# A minibinder at the surface of serine acetyltransferase

The target is bacterial serine acetyltransferase.

Target sequence: MLVYYLYLNRNGSYIGHTSDFSTIPVLPHGIKGIFISGGAKIGKDCVIFQQVTIGSNTIPDSSSKGAPVIGDNCYIGAGAKIIGGIKIGNNCRIGANCVVTENVADNCVVVLPRPVVIQKDALNNRFYSYSQDGWIYYENGKKVMETDTENLNRLNEM

Starting binder: NPFEDPLNAFKRRGGVSDEEAEKYRDQLEKSNFFKILALLLRYVPDDDEEDKKELMEIAKEFLRSLQ

Backbone model:
Amino acid sequence: MLVYYLYLNRNGSYIGHTSDFSTIPVLPHGIKGIFISGGAKIGKDCVIFQQVTIGSNTIPDSSSKGAPVIGDNCYIGAGAKIIGGIKIGNNCRIGANCVVTENVADNCVVVLPRPVVIQKDALNNRFYSYSQDGWIYYENGKKVMETDTENLNRLNEM
Amino acid sequence: NPFEDPLNAFKRRGGVSDEEAEKYRDQLEKSNFFKILALLLRYVPDDDEEDKKELMEIAKEFLRSLQ
Repeated sequence: MLVYYLYLNRNGSYIGHTSDFSTIPVLPHGIKGIFISGGAKIGKDCVIFQQVTIGSNTIPDSSSKGAPVIGDNCYIGAGAKIIGGIKIGNNCRIGANCVVTENVADNCVVVLPRPVVIQKDALNNRFYSYSQDGWIYYENGKKVMETDTENLNRLNEM
Repeated sequence: NPFEDPLNAFKRRGGVSDEEAEKYRDQLEKSNFFKILALLLRYVPDDDEEDKKELMEIAKEFLRSLQ
């Protein structure tokens, strides 16, 4: 048992040895970044993408404490977090990076709200590093020292 | 087929003989832990012989513990 958890830890993952799988899920990108509580129950024919957490809520006064129960034929998008003593119904699709802490009925799609897109007139996306020569960044693969006074003032206030 | 028989993980990647195969199939039906080991073994990279060997040692030790 210790060797089992050392193996998982070396692979950047956790799957409690008491986890209940009705069938072996499809892991399109392997086990890396996957965390599954030993209390979790997972139905048949599920697909689980990378960096998914199916985790227990151990907060004593929480109404949703416990581990998730996931139905059959669920598609769980990359980075989704399914947390607590909740039930996910059959034939659900959980969108990438969704945080699910409430029950989901059968045949549901869970998605995040659309992102807010904020247009700016100009952006400075340079990656700055502080060196003995001052603030530097890279442009076309070449090291450049920052010389613009406004940029230097902003950088030095960090 | 990504949902193929989990015994194939042990046979093709773990080197389980046809003689031993029914013992592994029996445990796959009875033990969630053995299902997890089959899952792990399925997703080891093809060229990572050390991880395949390590997972098979865990499976064999589990089987020995049931005797």

Every structure and binding outcome here comes from computation, and none has been measured.

## Helix 3 and its neighbors

Benchmarked against the starting design, the p.Phe33His/p.Leu39Pro variant ranks far lower for predicted binding. Both sites lie in binder helix 3, where Phe33 rests against target Met1, Tyr4 and His17, and Leu39 against target Ile24, Pro25 and Leu27. The variant has no reliable placement. Histidine is more polar and proline disrupts helices, so either may be responsible.

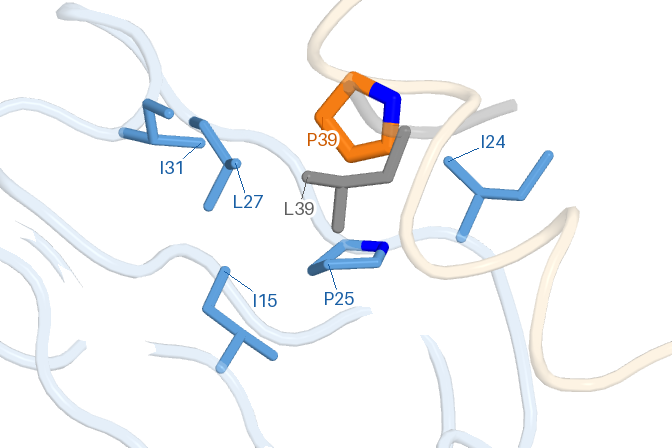
The p.Leu39Pro site with target Ile24, Pro25 and Leu27, showing the old side chain in gray, the new in orange and target residues in blue. These views use one predicted model apiece and draw its polar contacts as dashes; the text follows the consensus of the predictions, so the two can differ.

Under p.Phe3Arg/p.Leu39Asp, predicted affinity moves sharply downward. Binder Phe3, in helix 1, only grazes target Asp45. The variant's position is uncertain, but the likelier cause is a carboxylate facing the nonpolar loop residues that Leu39 covers.

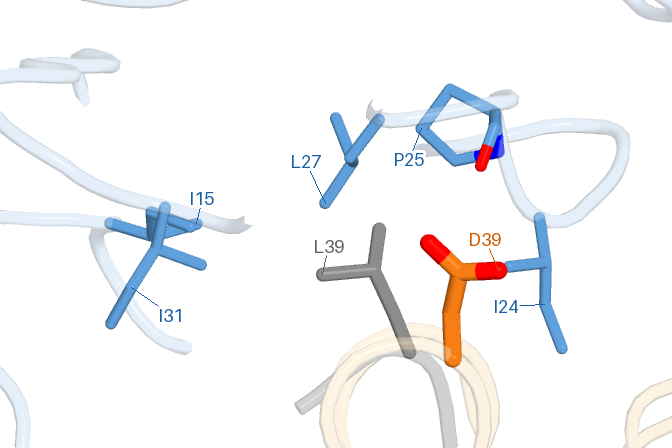
The p.Leu39Asp site with target Ile24, Pro25 and Leu27.

The p.Ile36Glu/p.Leu40Met variant is predicted to lose much of its affinity. In binder helix 3, Ile36 meets target Tyr4, Ile15, His17 and Phe21, while Leu40 meets target Tyr4, Tyr7, Leu8 and Ile31. No dependable complex emerges. Burying a charge is costly, and flexible methionine may also fit less well than leucine.

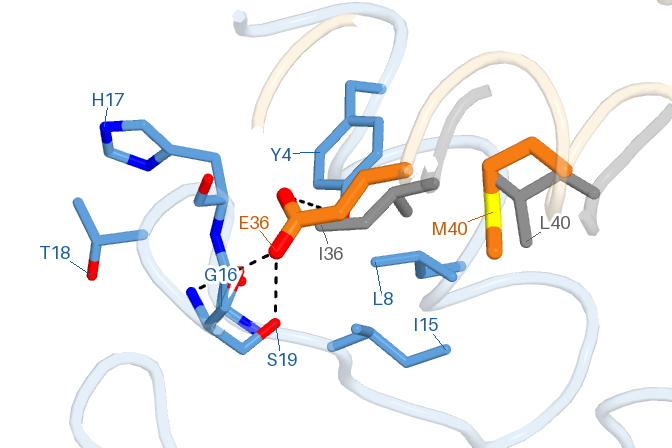
The p.Ile36Glu/p.Leu40Met sites with target Tyr4, Leu8, Ile15 and His17.

Set against the starting design, p.Phe3Trp/p.Leu39Ser ranks far lower for predicted binding. The binding geometry is again unresolved. Binder position 3 stays aromatic, so suspicion falls on serine, which is probably too small and polar to cover target Ile24, Pro25 and Leu27.

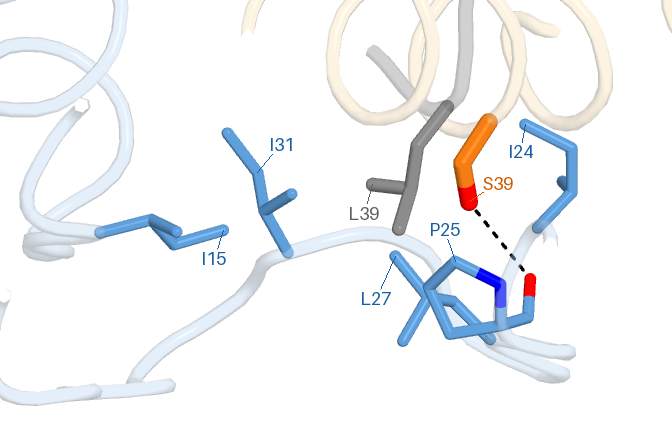
The p.Leu39Ser site with target Ile24, Pro25 and Leu27.

With p.Leu39Trp/p.Leu55Ile, modelled affinity drops steeply. The new contacts cannot be read with confidence. Tryptophan may be too bulky for the space leucine fills, while the β-branched isoleucine may alter how binder helix 4 meets target Tyr7, the partner of Leu55.

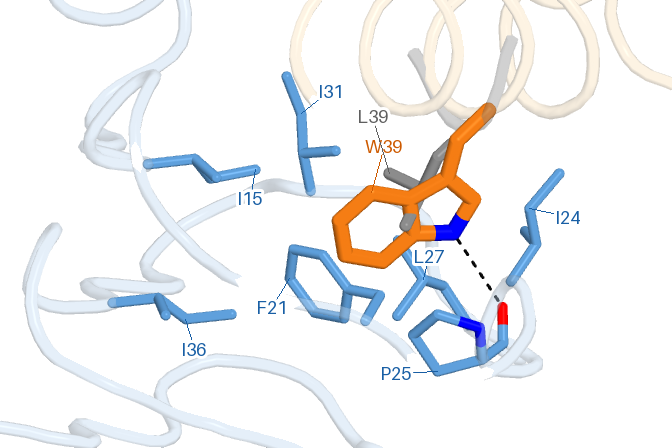
The p.Leu39Trp site with target Phe21, Ile24, Pro25 and Leu27.

The p.Phe33Tyr/p.Tyr43Leu variant is expected to bind far more weakly. Binder Tyr43, in helix 3, hydrogen-bonds to the backbone of target Leu27 and lies against that residue and Gly30. Leucine's side chain cannot form such a bond, and Tyr33 adds a hydroxyl where phenylalanine meets target Met1, Tyr4 and His17. Either could explain why no convincing arrangement is found.

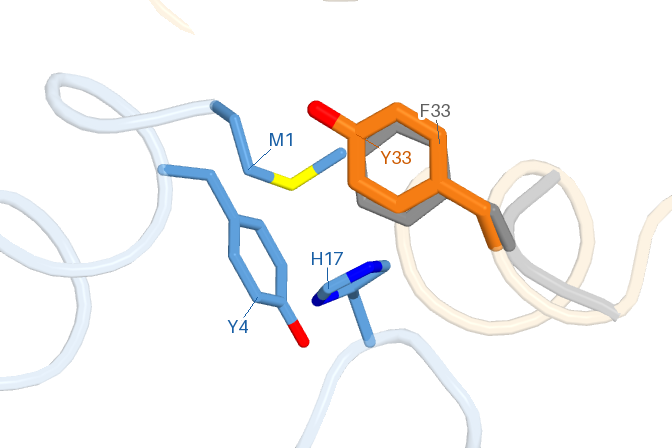
The p.Phe33Tyr site with target Met1, Tyr4 and His17.

Compared with the starting design, still the best so far, p.Leu39Asp/p.Ile58Thr ranks far lower for predicted binding. Binder Ile58, in helix 4, covers target Val3 and Tyr4, and threonine offers less nonpolar surface. However, Asp39 has now accompanied an unresolved complex with different partners, making it the stronger suspect.

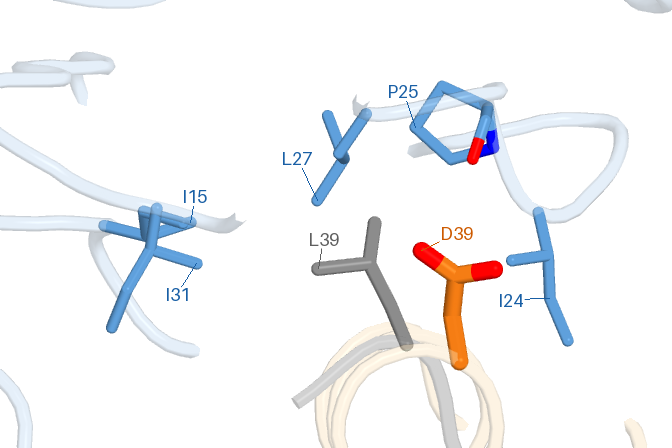
The p.Leu39Asp site with target Ile15, Ile24, Pro25, Leu27 and Ile31.

## Along the target's first helix

Under p.Asp51Ser/p.Glu54Ile, predicted affinity moves upward. Both original residues, in binder helix 4, touch target Tyr7 and form salt bridges with target Arg10. Their replacements keep the Tyr7 contact and give up the bridges. Elsewhere, binder Lys35 gains hydrogen bonds to the backbone of target Phe21 and Ser22, and binder Ile36 reaches target Ser19. Exposed salt bridges often contribute little, and uncharged neighbors may suit the tyrosine ring better. Both substitutions are carried forward.

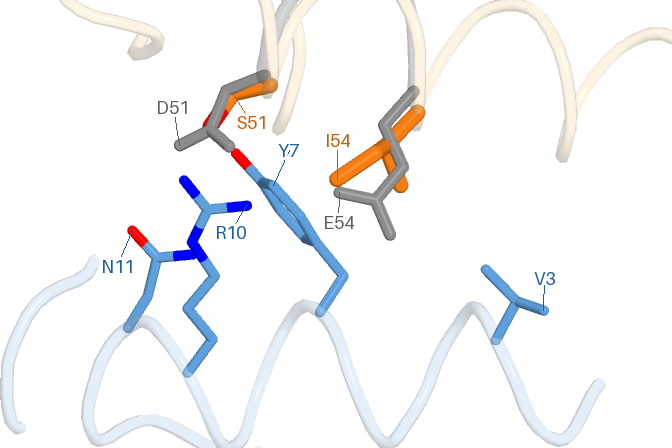
The p.Asp51Ser/p.Glu54Ile sites with target Val3, Tyr7 and Arg10.

The p.Asn32Asp/p.Leu40Tyr variant is predicted to lose a great deal of affinity. Binder Asn32, in helix 3, lies against target Asp20, which could repel an aspartate. Tyrosine may crowd the space around binder Leu40. Without a trustworthy model of the complex, these explanations remain conjecture.

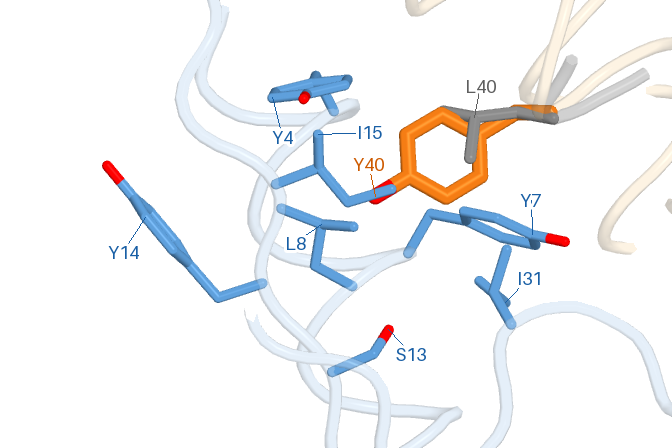
The p.Leu40Tyr site with target Tyr4, Tyr7, Leu8 and Ile31.

Benchmarked against the best design so far, p.Lys35Glu/p.Leu40Met ranks far lower for predicted binding. Glutamate cannot donate the hydrogen bonds that binder Lys35, in helix 3, offers the backbone of target Phe21 and Ser22. Met40 again appears in a variant that cannot be placed reliably, though its own effect is not isolated.

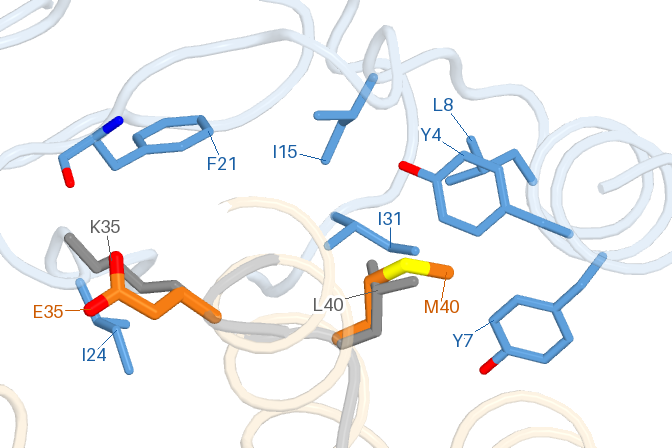
The p.Lys35Glu/p.Leu40Met sites with target Tyr4, Tyr7, Leu8 and Phe21.

Under p.Glu50Lys/p.Ile58Met, predicted affinity hardly moves. In binder helix 4, Lys50 gives up the glutamate's salt bridge with target Arg10, while Met58 preserves contact with target Val3 and Tyr4. Binder Pro2 and Phe3 gain contact with target Val26, but binder Lys35 loses its backbone bonds. Gains and losses may cancel, and neither substitution is kept.

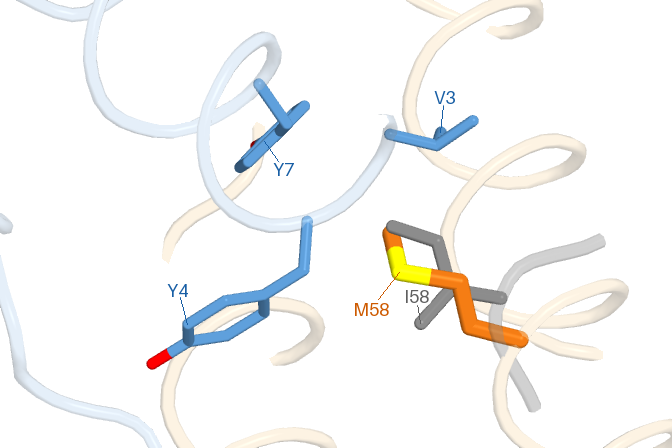
The p.Ile58Met site with target Val3, Tyr4 and Tyr7.

## Helix 1 and the rim of the interface

The p.Ala9Glu/p.Asn32Pro variant is predicted to gain affinity. In binder helix 1, Glu9 brushes target Ile24, where alanine has no stable contact. Pro32 trades asparagine's contact with target Asp20 for light touches along Thr18 to Asp20, and binder Leu39 loses target Leu27. These contacts hardly explain the gain, though proline may stiffen the start of helix 3. Both substitutions join the best design so far.

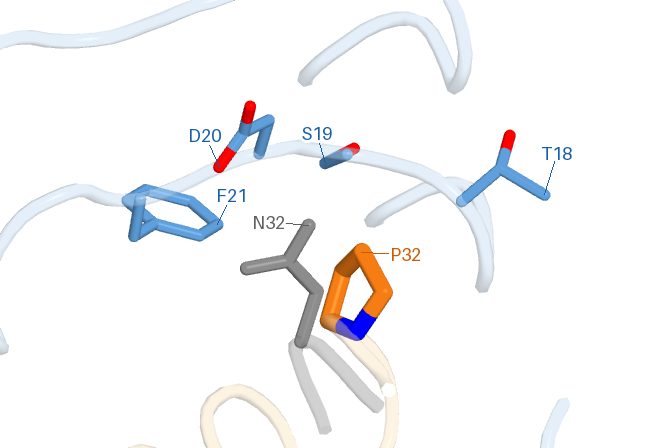
The p.Asn32Pro site with target Thr18, Ser19, Asp20 and Phe21.

Measured against the best design so far only in the model, p.Phe10Trp/p.Leu41Ala ranks lower for binding. Neither binder position, in helices 1 and 3 respectively, holds a lasting target contact before or after. Binder Pro6 loses target Ile24, while binder Leu39 regains target Leu27. The changed side-chain volumes may disturb the binder's own packing.

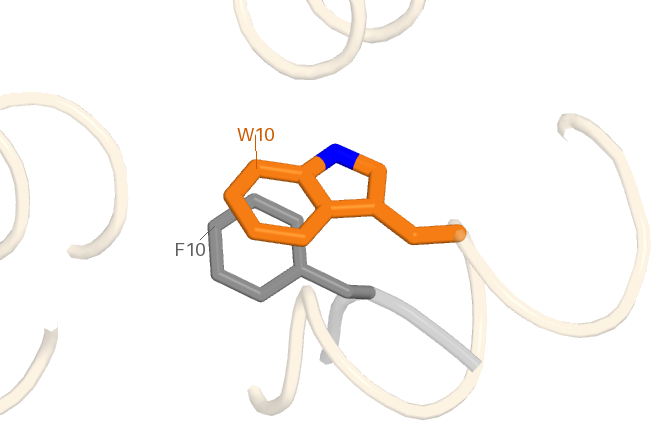
The p.Phe10Trp site, with the old binder laid onto the new pose and no target residue close enough to draw.

With p.Lys11Ile/p.Phe34Met, modelled affinity rises. These binder sites, also in helices 1 and 3, stay clear of the target. Binder Lys35 loses its nonpolar contact with target Phe21 and its bond to target Ser22, and binder Ser51 loses a hydrogen bond to target Arg10. The contacts do not account for the improvement, which may arise within the binder. Both substitutions are retained.

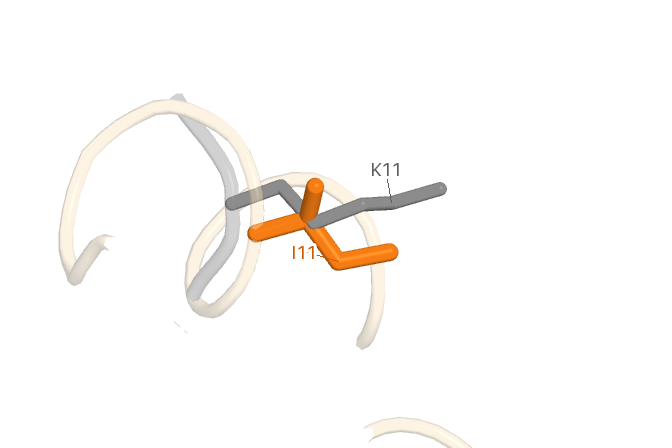
The p.Lys11Ile site, with no target residue close enough to draw.

The p.Asp5Met/p.Arg42Trp variant is expected to lose affinity. In binder helix 1, Met5 drops the aspartate's faint contact with target Ile24, while in helix 3, Trp42 leans on Ile24 as arginine does. Binder Pro2 and Phe3 gain contact with target Thr23, but binder Lys35 loses its bond to target Phe21, and binder Tyr43 leaves target Gly30. The larger ring may shift helix 3 unfavorably.

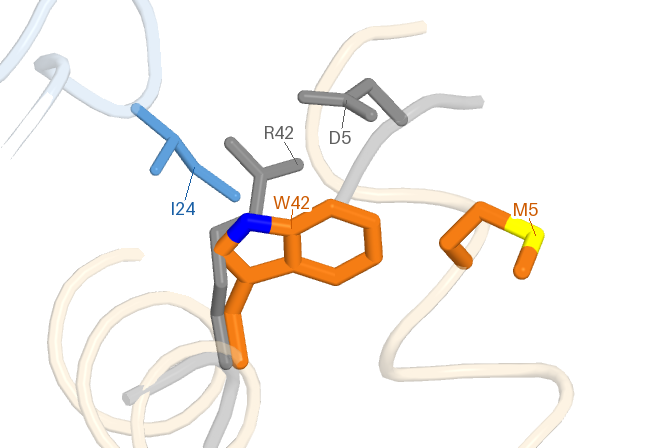
The p.Asp5Met/p.Arg42Trp sites with target Ile24.

## Contacts across helices 3 and 4

Against the best design so far, p.Ile54Asp/p.Leu55Trp ranks far lower for predicted binding. Binder Ile54 only skims target Val3, Tyr7 and Arg10, whereas Asp54 contacts Tyr7 and restores a salt bridge with Arg10. Binder Trp55, however, loses leucine's hold on Tyr7, and binder Leu40 loses target Leu8. The bridge, along with a new hydrogen bond from binder Glu61 to the backbone of target Met1, apparently cannot offset the disturbed packing.

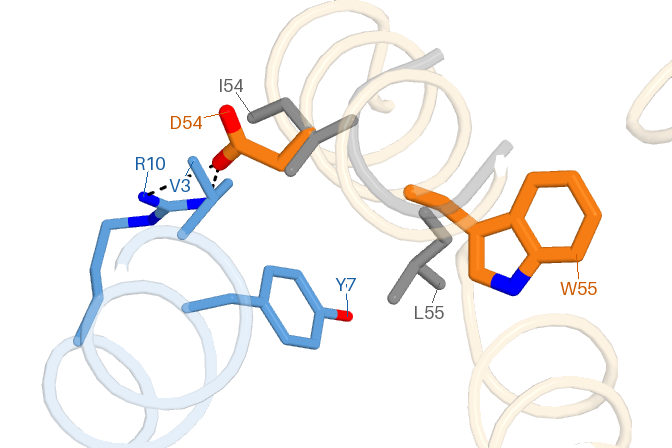
The p.Ile54Asp/p.Leu55Trp sites with target Val3, Tyr7 and Arg10.

Under p.Lys35Trp/p.Ala38Val, predicted affinity falls sharply. In binder helix 3, Trp35 exchanges lysine's bond to the backbone of target Phe21 for contact with target Thr23 and Ile24. Val38 presses on Ile24, which alanine only grazes. The lost bond may matter, or the added bulk may crowd this target loop.

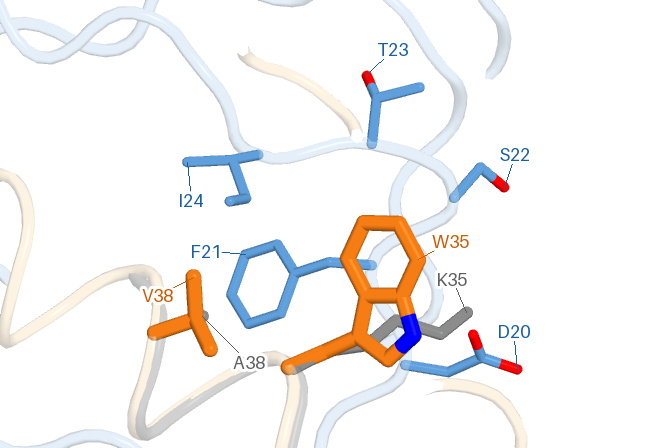
The p.Lys35Trp/p.Ala38Val sites with target Phe21, Thr23 and Ile24.

The p.Arg42Lys/p.Ile58Thr variant is predicted to lose affinity. Binder Lys42 makes only slight contact with target Ile24, and binder Thr58 with target Val3 and Tyr4, where the originals sit firmly. Thinner packing plausibly explains the loss, despite new contacts from binder Pro2 and Phe3 to target Val26. Because this Thr58 variant can still be placed, Asp39 looks all the more responsible for the earlier unresolved complex.

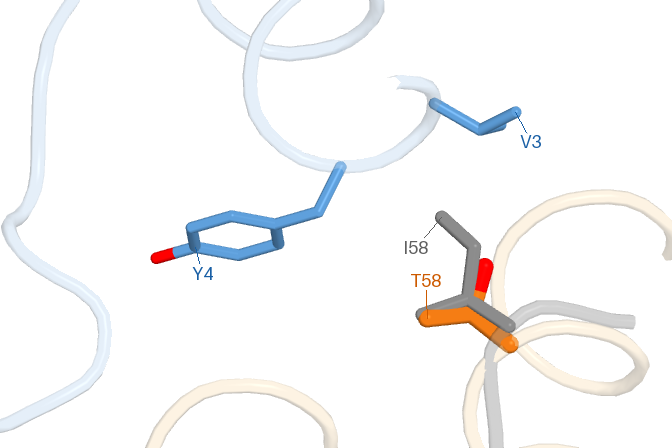
The p.Ile58Thr site with target Val3 and Tyr4.

Benchmarked against the best design so far, p.Ile36Phe/p.Leu40Phe ranks far lower for predicted binding. Both binder positions remain hydrophobic, yet no credible complex results. Rigid rings probably overfill the space that the aliphatic side chains occupy around target Tyr4, Leu8 and Ile15.

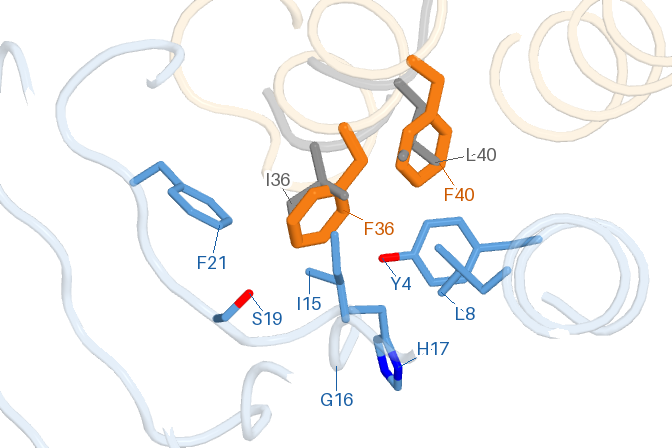
The p.Ile36Phe/p.Leu40Phe sites with target Tyr4, Leu8, Ile15 and Phe21.

## The interface as a whole

The best design overall carries p.Ala9Glu/p.Lys11Ile/p.Asn32Pro/p.Phe34Met/p.Asp51Ser/p.Glu54Ile. Its predicted binding ranks far above the start, and its interface is modelled with confidence.

Final binder: NPFEDPLNEFIRRGGVSDEEAEKYRDQLEKSPFMKILALLLRYVPDDDEESKKILMEIAKEFLRSLQ

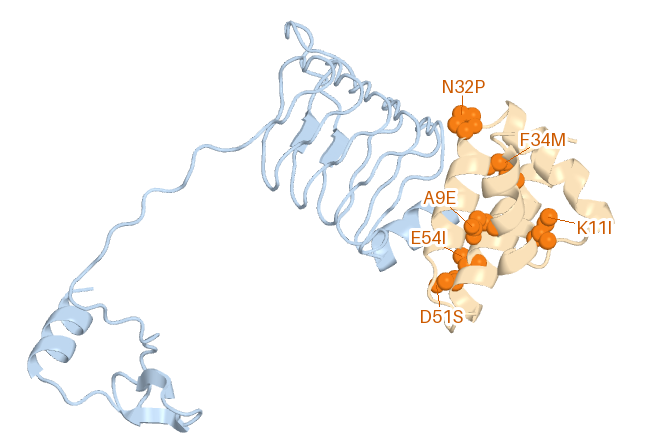
The whole final complex, with the target in pale blue, the binder in pale orange and side chains that differ from the start as orange spheres.

The predictions favor a closely fitted nonpolar face on binder helix 3, although paired substitutions leave each residue's share uncertain. Binder Phe33, Ile36, Leu37 and Leu40 surround target Tyr4, and binder Leu39 covers target Phe21, Ile24 and Pro25. Medium-sized aliphatic side chains suit positions 36, 39 and 40. At the edges, binder Lys35 and Tyr43 supply hydrogen bonds to the target's loop backbone, while binder Pro6 and Arg42 rest on target Ile24.

On binder helix 4, the models favor uncharged residues at 51 and 54, leucine at 55 beside target Tyr7, and isoleucine or perhaps methionine at 58 over target Val3 and Tyr4. They disfavor charge or aromatic bulk at 36 and 39, proline or serine at 39, every tested replacement of Leu40, and trading nonpolar fit for a salt bridge to target Arg10.